The target is a DUF5675 domain-containing protein from Gammaproteobacteria.

Target sequence: MVELERWAYTPVGVFGTLRIGRWSCYTVERPWAGNRPNVSCIPEGVYPLRMRRSGVVTRSTGGEYQEGWEVCDVPGRTFIMLHPANTMDDLEGCIGPGEDIGVVRGKWSVTHSRAAFRELMDQLDERDEWTLDIRPFRVQWP

Starting nanobody (VHH), numbered sequentially along the chain: EVQLVESGGGVVQPGGSLRLSCVASRITLKSSNVAWYRQTPGNQRDWLATILKNGAAFYADSVKGRFTVSRDNAKNTVYLQMNSLRPEDTALYYCRDFKRAYWGQGTLVTVSS

Predicted complex (target, then binder):
Amino acid sequence: MVELERWAYTPVGVFGTLRIGRWSCYTVERPWAGNRPNVSCIPEGVYPLRMRRSGVVTRSTGGEYQEGWEVCDVPGRTFIMLHPANTMDDLEGCIGPGEDIGVVRGKWSVTHSRAAFRELMDQLDERDEWTLDIRPFRVQWP
Amino acid sequence: EVQLVESGGGVVQPGGSLRLSCVASRITLKSSNVAWYRQTPGNQRDWLATILKNGAAFYADSVKGRFTVSRDNAKNTVYLQMNSLRPEDTALYYCRDFKRAYWGQGTLVTVSS
């Protein structure tokens, strides 16, 4: 199980924390815009992850990887990948991992995205079945 | 056990101000990213503001210009300064380190005319 908890919803990005067991990183996504293709982050939900060949993974990693994890079965969306990205401008609905939060080119960003992506790829053994659980920040009422 | 404790809530008239505090035990907040949330009965939690360990701050549109988040690392405390309060700001307020999966009891803010 891969868990994504979104904790900041801003006009320049949605920021969250991705967790796989004890490992974690930060994420950036585009703002919510009604699940519109190429504009919006994807809806909250539980989605299968499947390894696939991806041009965006190849380009964003400088060729270090040619495959990455696709977030599958998203209503109305295709080819949603986990791939290196620093700001929302690098994304069309995909999810960009980073080791920290910062400012790049005047925008809120994740930093060290290629390094975080490499670590993420190391966590997800492709022989195993993985799901991504995207959820909003929650409070349990006492 | 790590514990974040909210305080500073109370009853205030519309247009008034309150300063909430978020104090940690067993961890040093200077290395933590801390966020403030509020909840009204029957509703989900609203994110209000985040302050990062590097001091950068982010705000929800509903509170931008009225609320300010700040950090005092010497006191191991994060603050939420709330100005120009309105009845719709009445809620239970929480702080959280968003890499951790726990909540405190919160501090109640009531804005009544």

Every structure and binding effect described here is a computational prediction, not a measurement.

The first variant makes L52G in the binder's CDR2. The starting design has no reliable placement on the target, so the partners of Leu52 are unknown. If you make this swap, predicted binding goes down, and the start remains the current lead. The variant cannot be placed reliably either, so no contacts explain the loss.

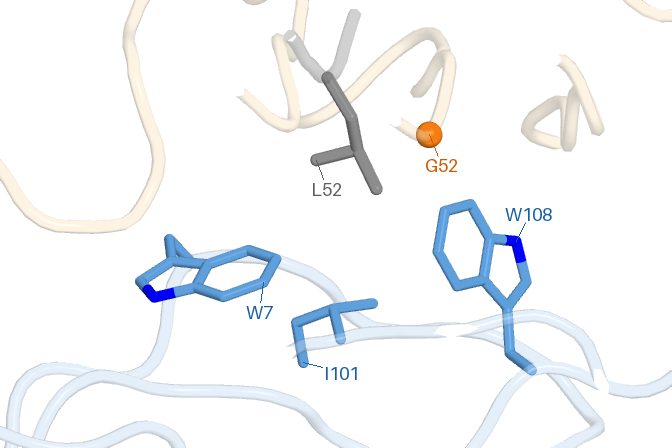
Close-up of L52G with target Trp7, Ile101 and Trp108, showing the old side chain in gray, the new in orange and target residues in blue. Here and below, any dashes link polar atoms that lie close in one sampled model; the text follows the consensus of the predictions, so the two can differ.

F58Y adds a hydroxyl to binder Phe58, another CDR2 residue with undefined contacts. Modeling suggests that the binder loses affinity, and the swap is dropped. With the binding mode still uncertain, there is no structural reason to offer.

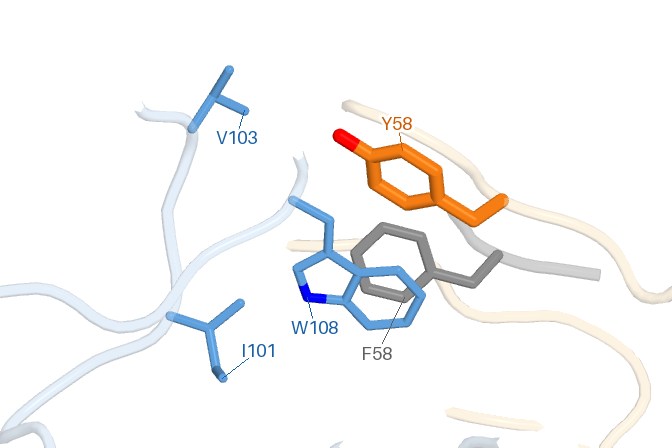
Close-up of F58Y with target Ile101, Val103 and Trp108.

F98L trades the ring of binder Phe98 in CDR3, also without known partners, for a smaller aliphatic side chain. The model says this strengthens the interface, and the variant becomes the current lead. The binder now takes a defined position: its Leu98 rests against target Trp7, and its backbone there hydrogen-bonds to target Thr17 and Arg19. Leucine may fit where phenylalanine is too bulky, letting the loop come close enough for those bonds.

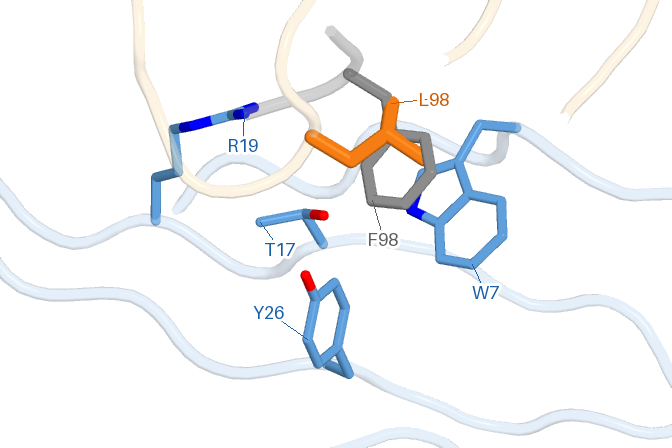
Close-up of F98L with target Trp7, Thr17, Arg19 and Tyr26.

R96Y replaces binder Arg96 in CDR3, which forms a salt bridge with target Glu5 but also lies near the like charge of target Arg19. Once the swap is introduced, the predicted interaction weakens, so Arg96 stays. The model no longer settles on a trustworthy arrangement of the two proteins. The salt bridge probably matters more than any repulsion that tyrosine relieves.

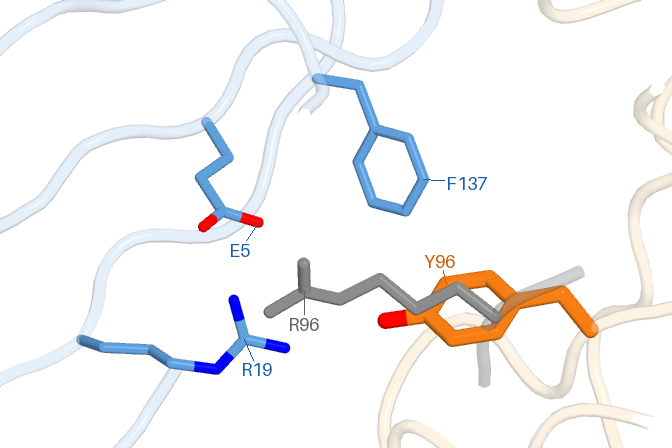
Close-up of R96Y with target Glu5, Arg19 and Phe137.

L52I reshapes binder Leu52, which in the current lead touches target Trp7, Ile101 and Trp108. The swap is predicted to be favorable for binding and is carried forward. Ile52 lies against target Ile101 and Gly102, and binder Asn33 gains a hydrogen bond to target Asp100. Meanwhile, binder framework residues Tyr37, Gln44 and Trp47 each lose a contact. Isoleucine branches closer to the backbone, a shape that may suit this stretch of target strand well enough to offset those losses.

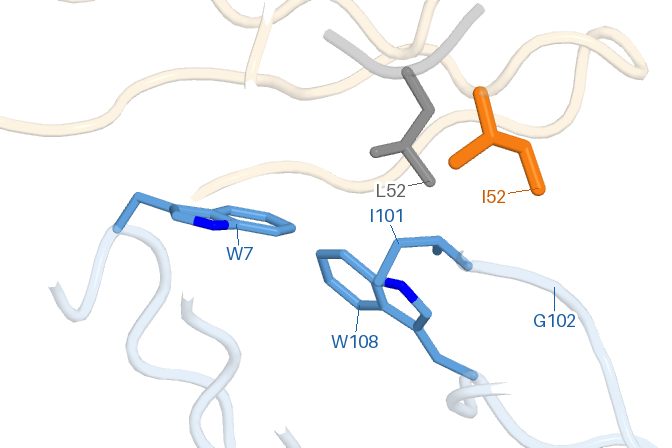
Close-up of L52I with target Trp7, Ile101, Gly102 and Trp108.

R100E reverses the charge of binder Arg100, a CDR3 residue that only grazes target Arg19. If you make it, predicted binding stays about where it is, and the current lead is unchanged. Glu100 hydrogen-bonds to target Arg19 through its backbone but forms no salt bridge, which may be why the reversal matters so little.

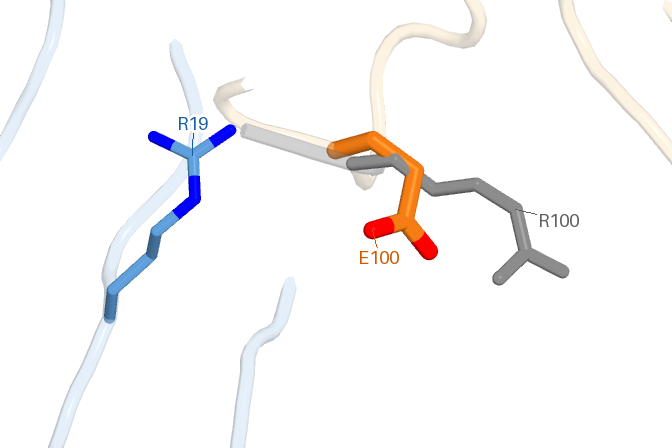
Close-up of R100E with target Arg19.

F58L removes the aromatic ring of binder Phe58, which now leans on target Trp108. Modeling suggests that the binder gains affinity, making this the current lead. Leu58 reaches both Phe15 and Trp108 on the target. Binder Ile52 and Ala56 also meet Trp108, and binder Thr50 meets target Trp7, while binder Gln44 leaves target Arg138. Given the earlier loss with tyrosine, a compact hydrophobic side chain seems to let CDR2 settle more closely around the target's rings.

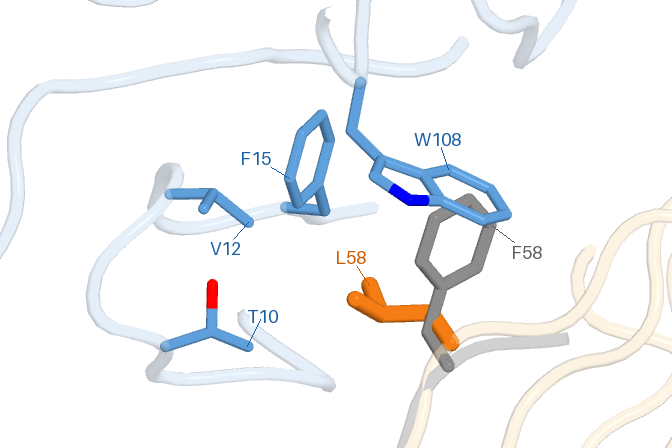
Close-up of F58L with target Thr10, Val12, Phe15 and Trp108.

K99R keeps the positive charge of binder Lys99 in CDR3, which lies along target Ser24 and Tyr26. The model says the interface is left about as strong as before, so the swap is not adopted. Arg99 still touches Tyr26 and hydrogen-bonds to target Ser24 and the backbone of target Glu99, while its own backbone bonds to target Arg19. The cost of stripping water from these polar groups may cancel the benefit.

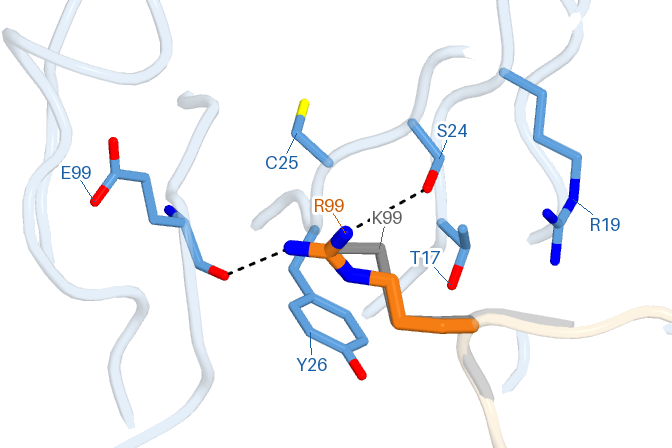
Close-up of K99R with target Arg19, Ser24, Tyr26 and Glu99.

N33V puts a nonpolar side chain in CDR1, where binder Asn33 sits against target Tyr26 and hydrogen-bonds to both it and target Asp100. With the swap in place, the computed interaction weakens, and Asn33 is retained. Val33 touches target Tyr26 and Ile101, and binder Lys99 picks up target Cys25. Valine's side chain cannot hydrogen-bond, however, and the added packing apparently does not compensate.

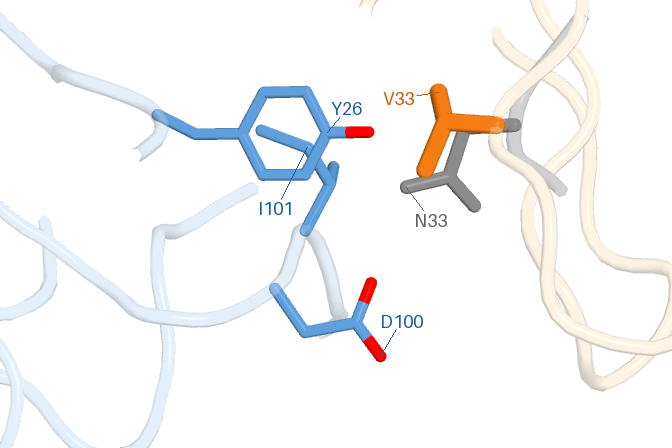
Close-up of N33V with target Tyr26, Asp100 and Ile101.

A101G deletes the methyl group of binder Ala101 in CDR3, which makes only faint contact with target Arg19. The swap is predicted to be roughly neutral for binding, and the current lead stands. Gly101 brushes the same residue just as lightly, suggesting that the methyl contributes little.

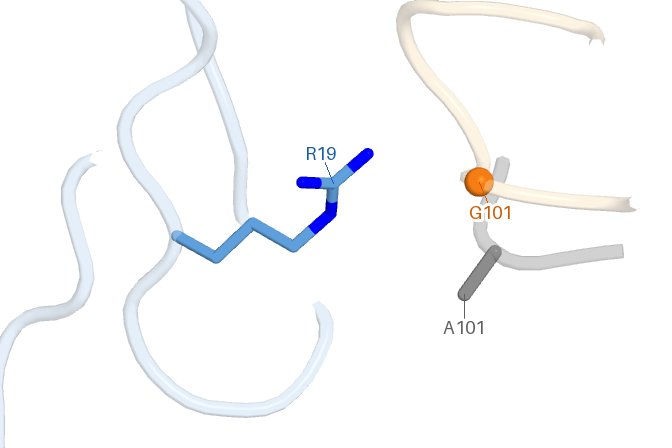
Close-up of A101G with target Arg19.

T50M/R96W changes two binder residues: Thr50 in CDR2, which touches target Trp7, and Arg96, the partner of target Glu5. If you make both swaps, predicted binding falls, so neither is kept. Met50 spans target Trp7 and Trp108, Trp96 meets target Phe137, and binder Tyr37 bonds to the backbone of Trp7. But the salt bridge is gone, and binder Trp47 and Lys99 lose their packing against target Trp7 and Ser24, respectively. The missing charge pair is a plausible cause, as with R96Y, though the two swaps cannot be separated here.

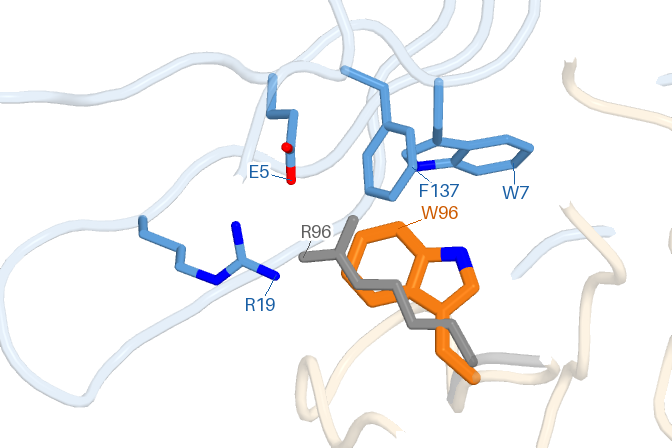
Close-up of R96W with target Glu5, Trp7, Arg19 and Phe137.

N33W/I52V/R96G alters all three binder loops. Asn33 bonds to target Tyr26 and Asp100, Ile52 contacts target Ile101, Gly102 and Trp108, and Arg96 pairs with target Glu5. Modeling suggests that the binder loses a great deal of affinity, and the variant is discarded. No dependable complex emerges. Disturbing hydrogen bonds, hydrophobic packing and a salt bridge together probably removes too much support, but no single swap can be blamed.

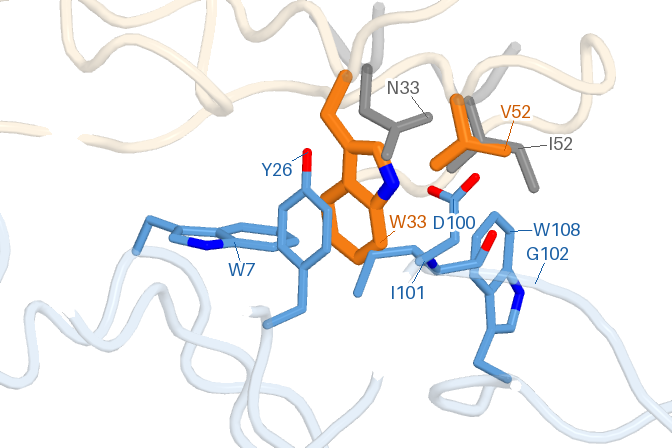
Close-up of N33W/I52V, with the variant laid onto the earlier design's pose beside target Tyr26, Asp100, Ile101, Gly102 and Trp108.

A57V/K99R/A101G combines two earlier swaps with a change at binder Ala57 in CDR2, which skims target Trp108. Binder Lys99 lies on target Ser24 and Tyr26, and binder Ala101 just reaches target Arg19. The model says the combination strengthens the interface, and all three swaps enter the current lead. Val57 and Gly101 remain marginal contacts, while Arg99 hydrogen-bonds to target Arg19, Ser24, Tyr26 and Glu99. Since K99R and A101G are each about neutral alone, the gain may come from A57V or from the swaps acting together. The contacts do not settle which.

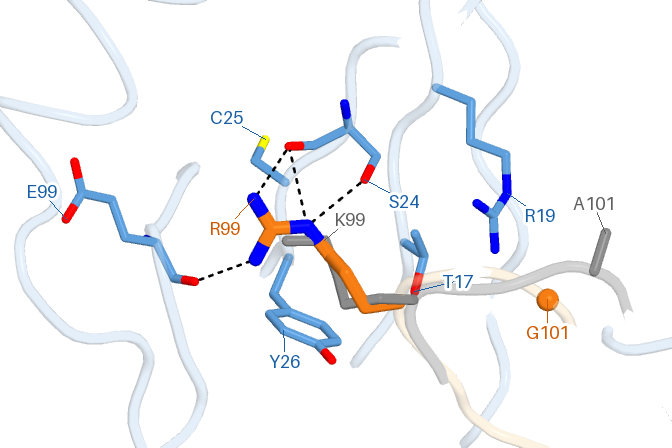
Close-up of K99R/A101G with target Arg19, Ser24, Tyr26 and Glu99.

T50S/R96N/L98V shortens three binder side chains. Thr50 and Leu98 both touch target Trp7, the Leu98 backbone bonds to target Thr17 and Arg19, and Arg96 engages target Glu5 and Phe137. Once these swaps are introduced, the predicted interaction weakens, and they are set aside. The binder shifts, with its Tyr37, Trp47 and Ser50 forming new bonds to the target backbone at Arg6 and Trp7. Asn96 has no lasting partner, Val98 loses the bond to target Arg19, and binder Asn33 loses its bond to target Asp100. The new contacts apparently cannot replace the old, though each swap's share is unknown.

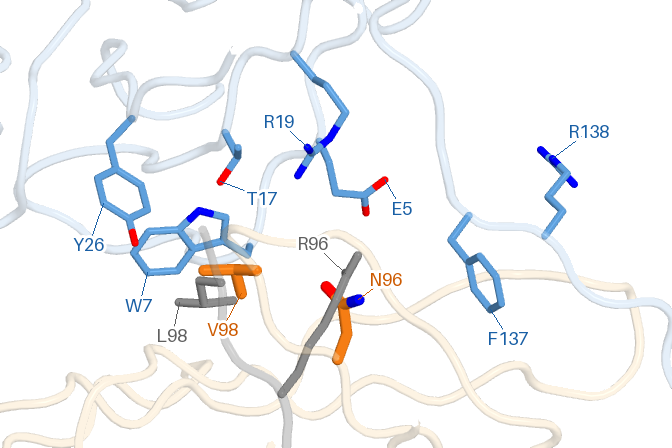
Close-up of R96N/L98V with target Glu5, Trp7, Thr17, Arg19 and Phe137.

N54S/G101K changes binder Asn54 in CDR2, which has no consistent target contact, and binder Gly101, at the fringe of target Arg19. The pair is predicted to be favorable for binding and joins the current lead. Ser54 also lacks a stable partner, whereas Lys101 lies along target Arg19 and forms a salt bridge with target Glu3. That charge pair is a plausible explanation, although neither swap is tested alone.

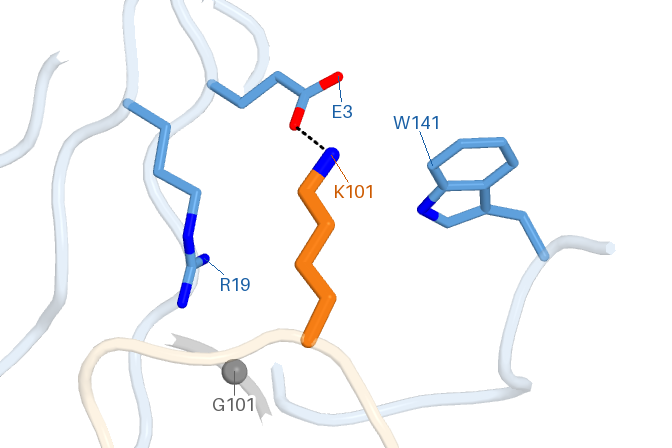
Close-up of G101K with target Glu3, Arg19 and Trp141.

This variant is the best design overall, differing from the start by L52I/N54S/A57V/F58L/F98L/K99R/A101K. It is predicted to bind far better than the start, with a confidently modeled interface.

Final sequence: EVQLVESGGGVVQPGGSLRLSCVASRITLKSSNVAWYRQTPGNQRDWLATIIKSGAVLYADSVKGRFTVSRDNAKNTVYLQMNSLRPEDTALYYCRDLRRKYWGQGTLVTVSS

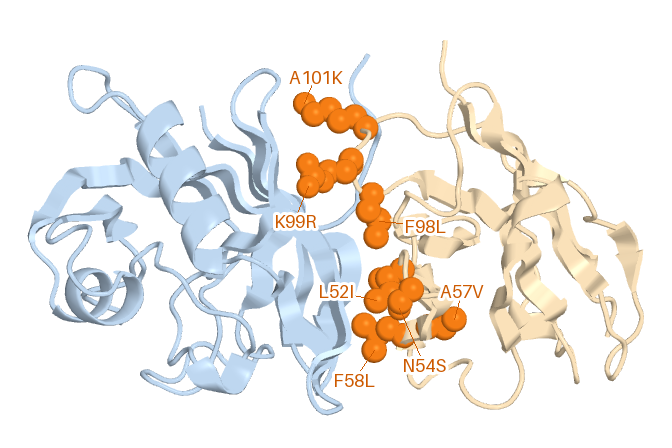
The final complex, with the target in pale blue, the binder in pale orange and side chains that differ from the start as orange spheres.

Against this target, the predictions favor medium-sized aliphatic side chains facing the aromatic and nonpolar surface. Binder Leu98 meets target Trp7 and Phe137, binder Ile52 meets target Ile101, Gly102 and Trp108, and binder Leu58 meets target Thr10, Phe15 and Trp108. The binder's framework aromatics Tyr37, Trp47 and Trp103 add contacts around target Trp7 and Phe137.

They also favor positive charges opposite the target's acids. Binder Arg96 paired with target Glu5 is the best supported, since every variant that replaces it fares worse. Binder Lys101 and Lys53 add bridges to target Glu3 and Asp100. Binder position 33 calls for a small hydrogen-bonding side chain such as asparagine, while the CDR3 backbone and Arg99 supply hydrogen bonds to the target's strands.

The predictions argue against aromatic rings at binder positions 58 and 98, glycine at 52, and trading the polar contacts at 33 or 96 for hydrophobic ones. Extra contacts alone do not guarantee a predicted gain, so judge each swap by what the whole interface keeps as well as what it adds.